User: The target is the putative iron-sulfur cluster insertion protein ErpA from Cupriavidus metallidurans. Where does this antibody Fv sit on it?

Target: MNAVAEAPATEDVPAPFVFTDSAADKVKQLIEEEGNAELKLRVFVQGGGCSGFQYGFTFDEDVNEDDTTMVKNGVTLLIDSMSYQYLVGAEIDYKEDINGAQFVIKNPNASTTCGCGSSFSV

Starting Fv: VH: QITLKESGPTLVKPTQTLTLTCTFSGFSSSSEIFQASWIRQPPGKALEWLASINVLDENYNNPSLKSRLTVTKDTSKNQVVLTMTNMDPVDTATYYCARANYKGASFLVMDVWGQGTLVTVSS VL: DIQMTQSPSSLSTSVGDRVTITCRASQGIDNYLAWYQQKPGKAPKLLIYAASTLQSGVASRFSGSGSGTDFTFTISSLQPEDVATYFCQQYYSYPVTFGQGTKLEIK

Predicted structure:
Amino acid sequence: MNAVAEAPATEDVPAPFVFTDSAADKVKQLIEEEGNAELKLRVFVQGGGCSGFQYGFTFDEDVNEDDTTMVKNGVTLLIDSMSYQYLVGAEIDYKEDINGAQFVIKNPNASTTCGCGSSFSV
Amino acid sequence: QITLKESGPTLVKPTQTLTLTCTFSGFSSSSEIFQASWIRQPPGKALEWLASINVLDENYNNPSLKSRLTVTKDTSKNQVVLTMTNMDPVDTATYYCARANYKGASFLVMDVWGQGTLVTVSS
Amino acid sequence: DIQMTQSPSSLSTSVGDRVTITCRASQGIDNYLAWYQQKPGKAPKLLIYAASTLQSGVASRFSGSGSGTDFTFTISSLQPEDVATYFCQQYYSYPVTFGQGTKLEIK
């Protein structure tokens, strides 16, 4: 048994974008519903929206050479190099309460956040 | 080869709620993952993006219509559903569903479209 | 919202001619621009994305160029089957928006 993969960068290099156990478990469920075990969650930022930047999410089978990667609860997260600076230190959570369930993004780089939570400014 | 097909009513009265269903088919067990979008085209006019739903089930709606639009996904049926409230004659258009596949084209490009369904809103 | 302005609104030309259509964005959109062909009564067909990348299966007579705010779509030698309306689309930010279209006809 060769257990070579300590999570080599998470303790020594701040994770650029992380998700809670709750968010990772929900994303894992969504990936399983798609029926493709090779899928990873790609997070990116693009210009526009009500606050100047928008979060984007997609599932991707491929890893680019310049992606930042991390794994939580068996889910691989990818951040493209162009988006990295806007997402460093950000966290995605998944909250369920009597009012429903939704993803919540906490971004220390954002100086304002649109009321819907999908847009931000720096 | 993935195909998309819109279904729903072709005639709606003013103030009624429109429900359109986009059914996806023709993909293998390793189907492409995508962001689904609804776009409409009034007769003789430009395309207008209405709403999208991402892989995390989050909606992105055109601000001009946001309170009228809901998009939901039913994974068990391979369907994406548009609900649009308070229909008006100006909403008469051909309604398309489409996908944006990050891997195929850059980010938010609609690389596969349904055939479209004409919805007429009149009394 | 980012407005997309196409020019010309219509164009009539001969088989074999070079066709040029322009699209201007109201603000910088880098290369996040796509071109679509829409034949009468049909859904749009993606031709070009990332301003200049040809979609798989699209004829090589179609091309695109530009970045920032000014973009050009070219048909190097017009064919009869190219009669259609052509649209640009920005996908830099939401709401994604389309140009008004250029109707292309053959003399």

Expert: It is modelled against strands bearing target Phe44, Phe57, Phe59 and Phe103, beside a helix carrying Glu33 and Glu34. Numbering is sequential along each chain. All structures and outcomes here come from computation, not from an assay.

User: Call the running best the template. What does VH E58I do?

Expert: It is predicted to be tolerated, with no clear gain, so the template stays. Glutamate only grazes target Phe57 and Phe103, while isoleucine packs against both. However, the pose shifts and VH Ile33 and Tyr102 lose some packing, which may cancel the benefit.

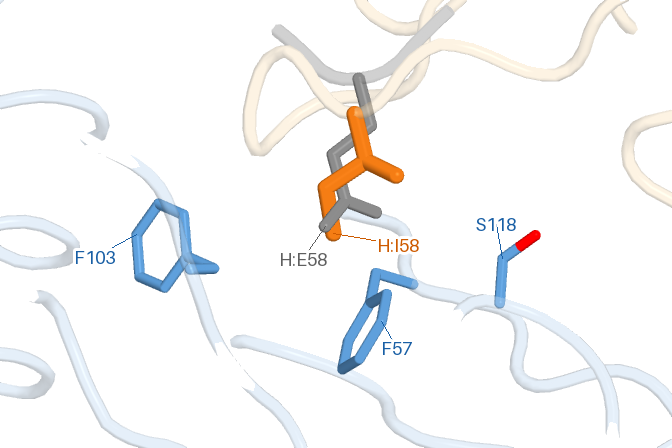
VH E58I near target Phe57, Phe103 and Ser118, with the old side chain gray, the new one orange and target residues blue. Only one of the repeated predictions is pictured each time, with dashes for its possible hydrogen bonds; some don't hold up in repeat predictions, and the text doesn't count them.

User: And VL V96W?

Expert: This is predicted to strengthen binding and joins the template. Neither residue makes steady target contact, but VH Leu108 gains packing against target Phe44. The larger ring may act indirectly, by supporting CDR-H3.

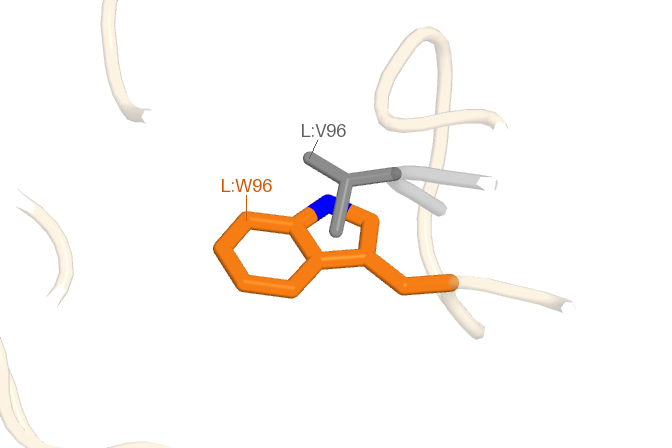
VL V96W, with no target residue close enough to draw.

User: What about VH F107G?

Expert: It is predicted to be advantageous and is carried forward. In the current template this CDR-H3 phenylalanine only brushes target Gln46, as glycine does afterwards. Elsewhere, VH Glu58 settles against target Phe103. Removing an underused ring may let the Fv seat better.

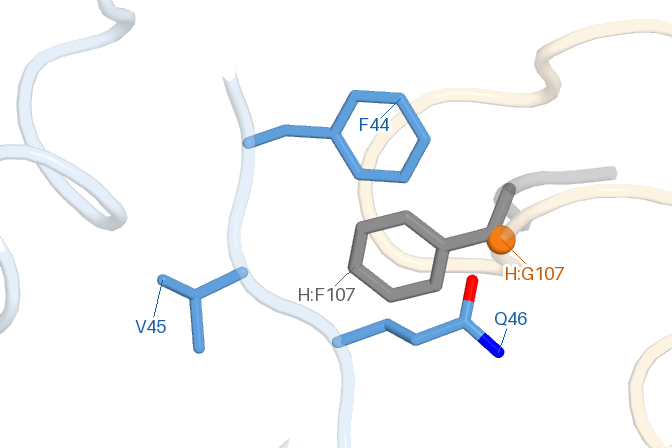
VH F107G beside target Phe44, Val45 and Gln46.

User: How does VH Q35E/S106G/L108I fare?

Expert: The variant is predicted to bind better and becomes the template. VH Ile108 keeps leucine's hydrophobic contact with target Phe44 but loses its backbone hydrogen bond to Gln46. The other two positions have no steady contact before or after. VH Phe34 gains target Leu39, while VH Glu58 loses its Phe103 packing. No single mutation can take the credit.

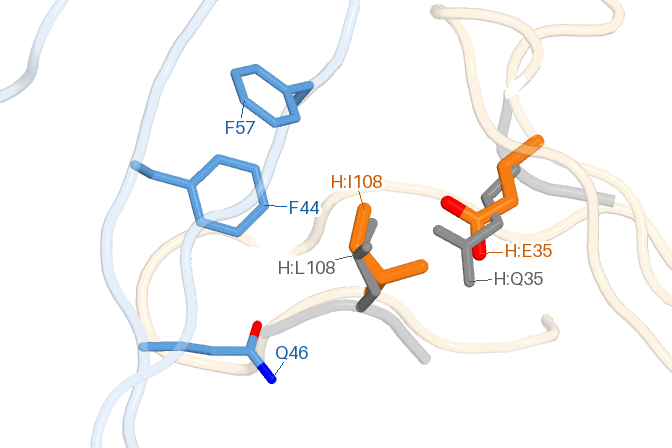
VH L108I and Q35E with target Phe44, Gln46 and Phe57.

User: What about VH V55I/Y102F with VL Y32N?

Expert: Together they are predicted to weaken binding greatly. In the template, VH Val55 lies against target Phe57, Thr58 and Phe59, and VH Tyr102 against Arg42, Phe44 and Thr58. VL Tyr32 covers target Gln46 and hydrogen-bonds to the Gly47 backbone. The variant cannot be placed reliably, so its contacts offer no explanation.

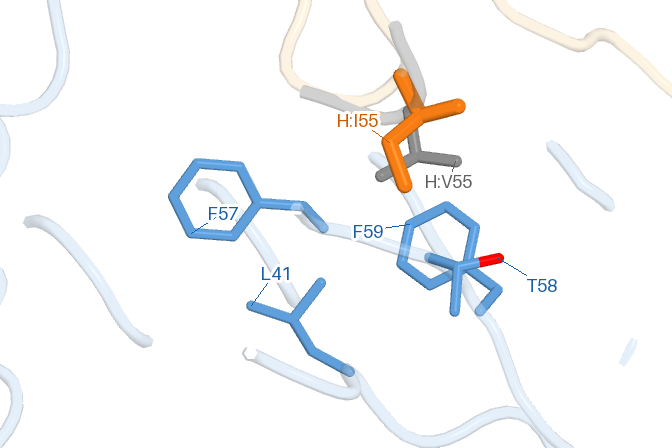
VH V55I with target Leu41, Phe57, Thr58 and Phe59.

User: And VH L56F?

Expert: It is predicted to bind worse. This CDR-H2 leucine fits among target Leu30, Phe57 and Phe103. Phenylalanine also reaches Leu41 and Ile92, but VH framework residue Thr75 loses its hydrogen bond to the target Glu33 backbone. Extra bulk in this hydrophobic pocket may displace neighboring contacts.

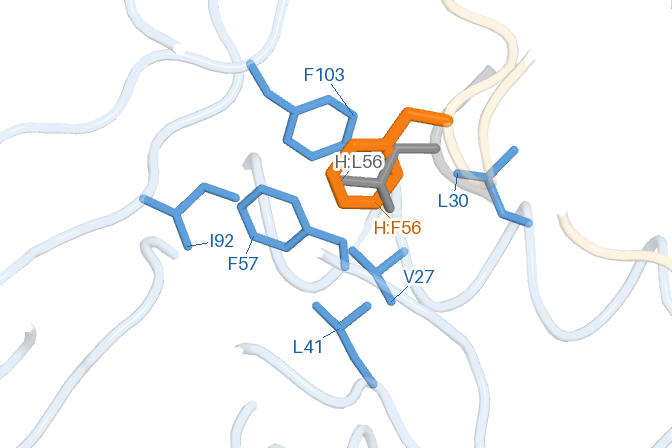
VH L56F among target Val27, Leu30, Leu41, Phe57, Ile92 and Phe103.

User: What does VH V55I do alone?

Expert: The mutation is predicted to be damaging. Isoleucine keeps valine's contacts with target Phe57, Thr58 and Phe59, but VH Phe34 comes away from Leu39 and Phe59. The site seems to have little room for another carbon.

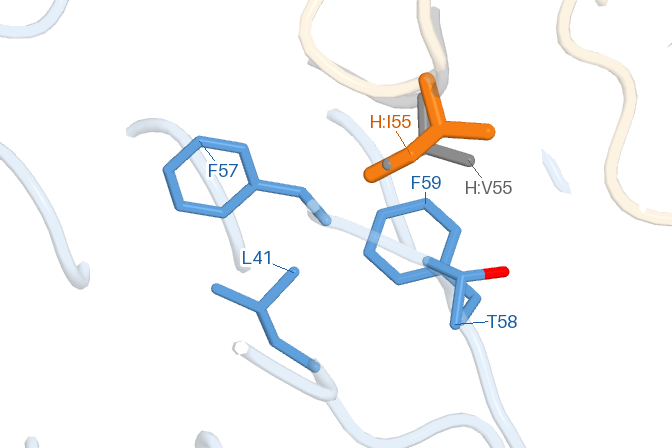
VH V55I against target Leu41, Phe57, Thr58 and Phe59.

User: And VH E32K?

Expert: Binding is predicted to weaken. The CDR-H1 glutamate sits near the like-charged target Glu61, whereas lysine rests against target Glu34. VH Phe34 and Leu56 both lose hydrophobic contacts, which may outweigh the relief from repulsion.

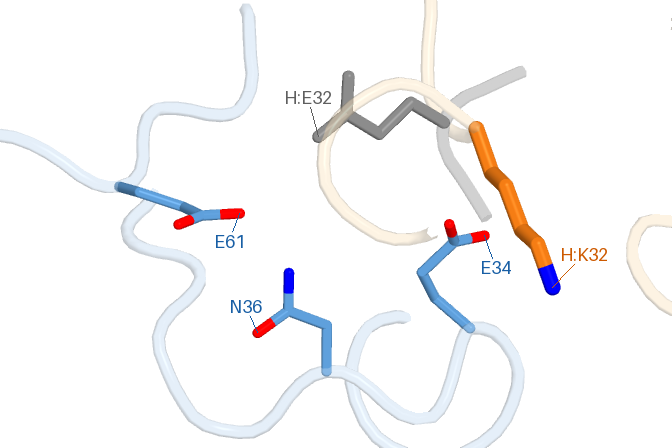
VH E32K near target Glu34, Asn36 and Glu61.

User: What happens with VH V55P/N59K/N101G?

Expert: This variant is predicted to bind far worse. Proline keeps target Thr58 and Phe59 but loses valine's contact with Phe57. The other positions make no steady contact either way. Proline restricts a backbone and glycine loosens it, so loop shape may suffer, but the trial cannot separate the mutations.

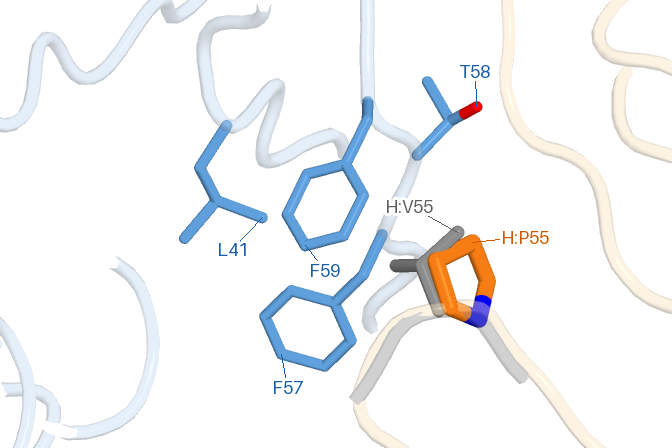
VH V55P beside target Leu41, Phe57, Thr58 and Phe59.

User: And VH I33R/G107R/M110F?

Expert: The combination is predicted to be damaging. Replacing residues with only glancing contacts, VH Arg33 engages target Glu34 and Phe59, and VH Arg107 engages Gln46 and the Val45 backbone. VH position 110 still lacks steady contact. The pose shifts and VH Phe34 loses packing, so the new contacts apparently come at a cost.

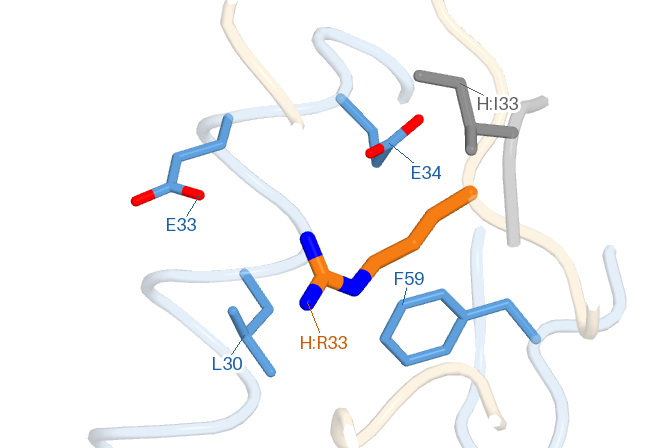
VH I33R with target Leu30, Glu33, Glu34 and Phe59.

User: What about VL Y92N?

Expert: It is predicted to weaken binding slightly. The CDR-L3 tyrosine lies over target Gly47 and Gly48, and its backbone hydrogen-bonds to Gly49 and Gln54. Asparagine only skims this stretch. Glycines leave the backbone exposed, which probably suits a flat ring.

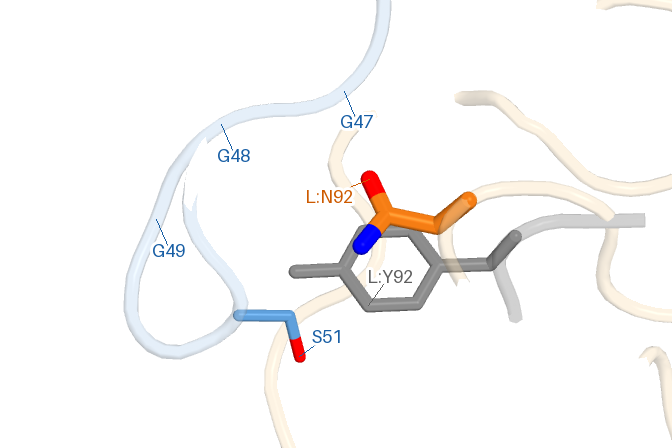
VL Y92N by target Gly47, Gly48, Gly49 and Ser51.

User: And VH S31K?

Expert: The variant is predicted to bind worse. Serine hardly reaches target Glu34, while lysine forms a salt bridge with target Asp62. Meanwhile VH Leu56 loses target Leu30 and VL Tyr92 loses Gly47, perhaps more than the bridge repays.

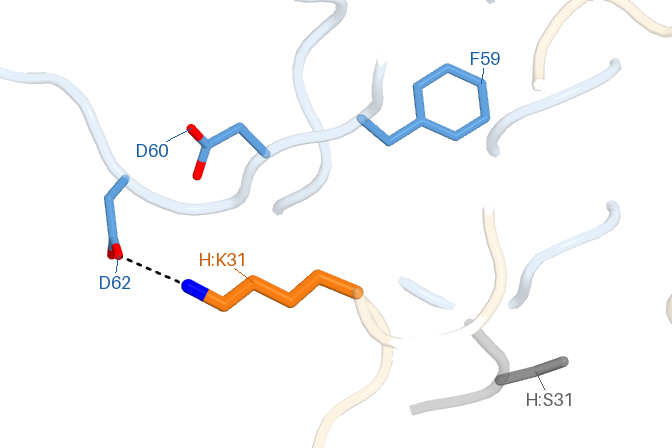
VH S31K near target Phe59, Asp60 and Asp62, with the old binder laid onto the new pose.

User: How about VH N54F/V55G with VL Y94N?

Expert: This set is predicted to be severely damaging. VH Gly55 trades valine's packing for a backbone hydrogen bond to target Phe57, which VH position 54 still only grazes. VL position 94 goes from brushing target Gln54 to a backbone bond with Gly48, and the pose shifts. Losing valine is a plausible cause, though not an isolated one.

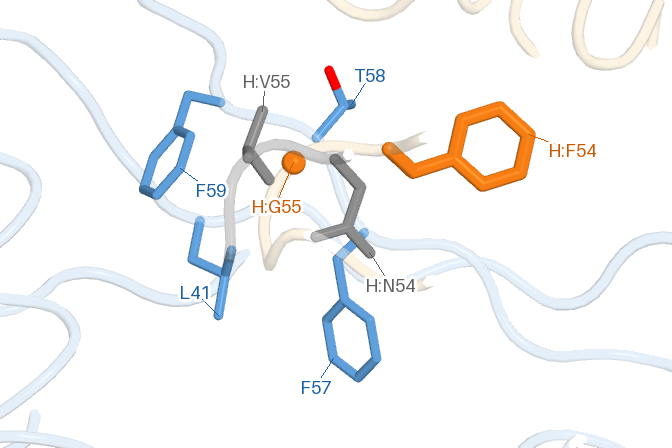
VH V55G and N54F with target Leu41, Phe57, Thr58 and Phe59.

User: What does VH S31R do?

Expert: It is predicted to weaken binding. Arginine turns serine's faint contact with target Glu34 into a salt bridge, but VH Ile33 replaces VH Phe34 against target Leu39 and Phe59. As with lysine, the charge pair seems to disturb existing packing.

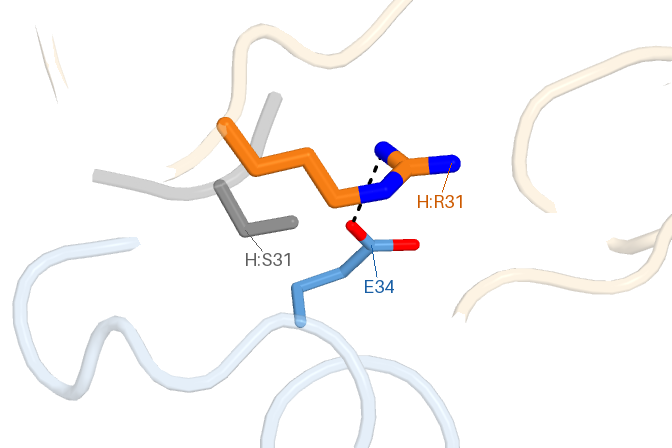
VH S31R beside target Glu34.

User: And VH F34G/E58I/G107R?

Expert: These are predicted to be tolerated, with little net change, and the template stays. Glycine gives up the ring's packing against target Glu34, Leu39 and Phe59. VH Ile58 gains packing against target Phe57, while VH position 107 still only brushes Gln46. New hydrogen bonds from VH Ser29 to target Asn36 and Glu61 may help compensate.

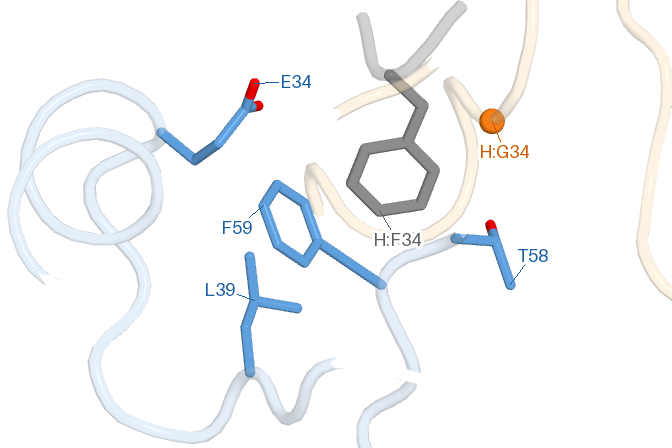
VH F34G with target Glu34, Leu39, Thr58 and Phe59.

User: What about VH Y102I?

Expert: Binding is predicted to weaken sharply. Isoleucine keeps target Phe44 and Thr58 but loses Arg42, and VH Phe34 loses packing too. An aromatic ring can lie against arginine's flat, charged group, which may be why a branched aliphatic side chain substitutes poorly.

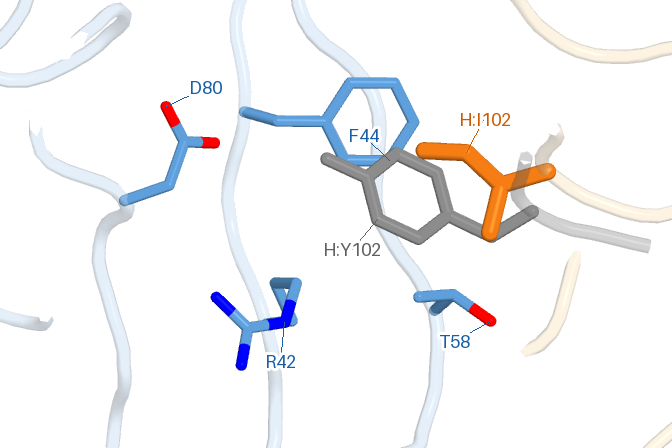
VH Y102I among target Arg42, Phe44, Thr58 and Asp80.

User: And VH S30L?

Expert: This is predicted to be damaging. Serine hydrogen-bonds to target Asn36. Leucine bonds to it through the backbone instead and also touches Glu61, while VH Phe34 leaves target Leu39 and Phe59. A small polar residue seems better suited to this polar edge.

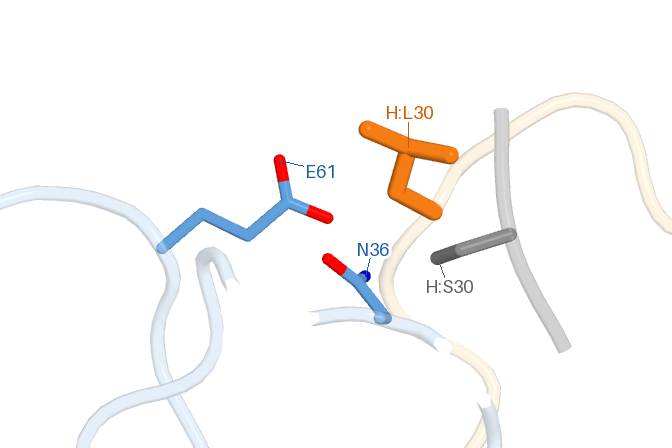
VH S30L near target Asn36 and Glu61.

User: Which design is best overall?

Expert: The template carrying VH Q35E/S106G/F107G/L108I and VL V96W. It is predicted to bind far better than the start, with a confidently modelled interface.

Its sequence: VH: QITLKESGPTLVKPTQTLTLTCTFSGFSSSSEIFEASWIRQPPGKALEWLASINVLDENYNNPSLKSRLTVTKDTSKNQVVLTMTNMDPVDTATYYCARANYKGAGGIVMDVWGQGTLVTVSS VL: DIQMTQSPSSLSTSVGDRVTITCRASQGIDNYLAWYQQKPGKAPKLLIYAASTLQSGVASRFSGSGSGTDFTFTISSLQPEDVATYFCQQYYSYPWTFGQGTKLEIK

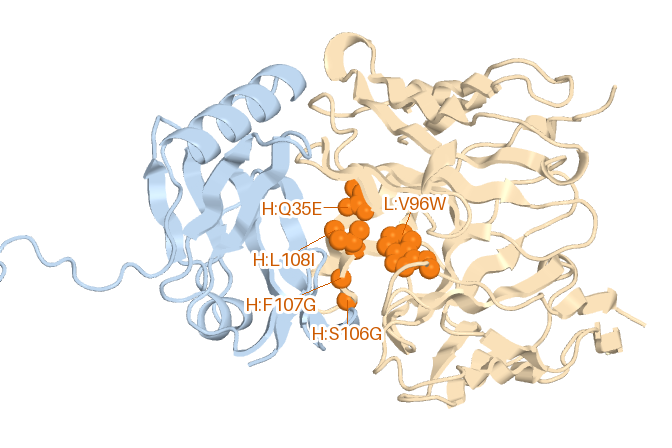
The whole complex, with the target pale blue, the binder pale orange and side chains that differ from the start as orange spheres.

User: What does this target want from a binder?

Expert: The predictions favor closely fitted hydrophobic side chains at the center: VH Val55 along target Phe57 to Phe59, VH Leu56 among target Leu30, Phe57 and Phe103, and an aliphatic residue at VH 108 against Phe44. They favor tyrosine at VH 102 against target Arg42 and, more mildly, at VL 92 over the glycine stretch, which VL Tyr32 also contacts. Glycine at VH 107 and tryptophan at VL 96 appear to help indirectly.

At the edge, VH Ser30 and Thr75 supply hydrogen bonds. VH Phe34 covers target Leu39 and Phe59, and many poorer variants lose that packing, although one combination removes the ring at little predicted cost.

The predictions argue against enlarging VH 55 or 56, removing the ring at VH 102, or putting leucine at VH 30. They also disfavor the positive charges tried at VH 31 and 32, even though the neighboring target surface is acidic.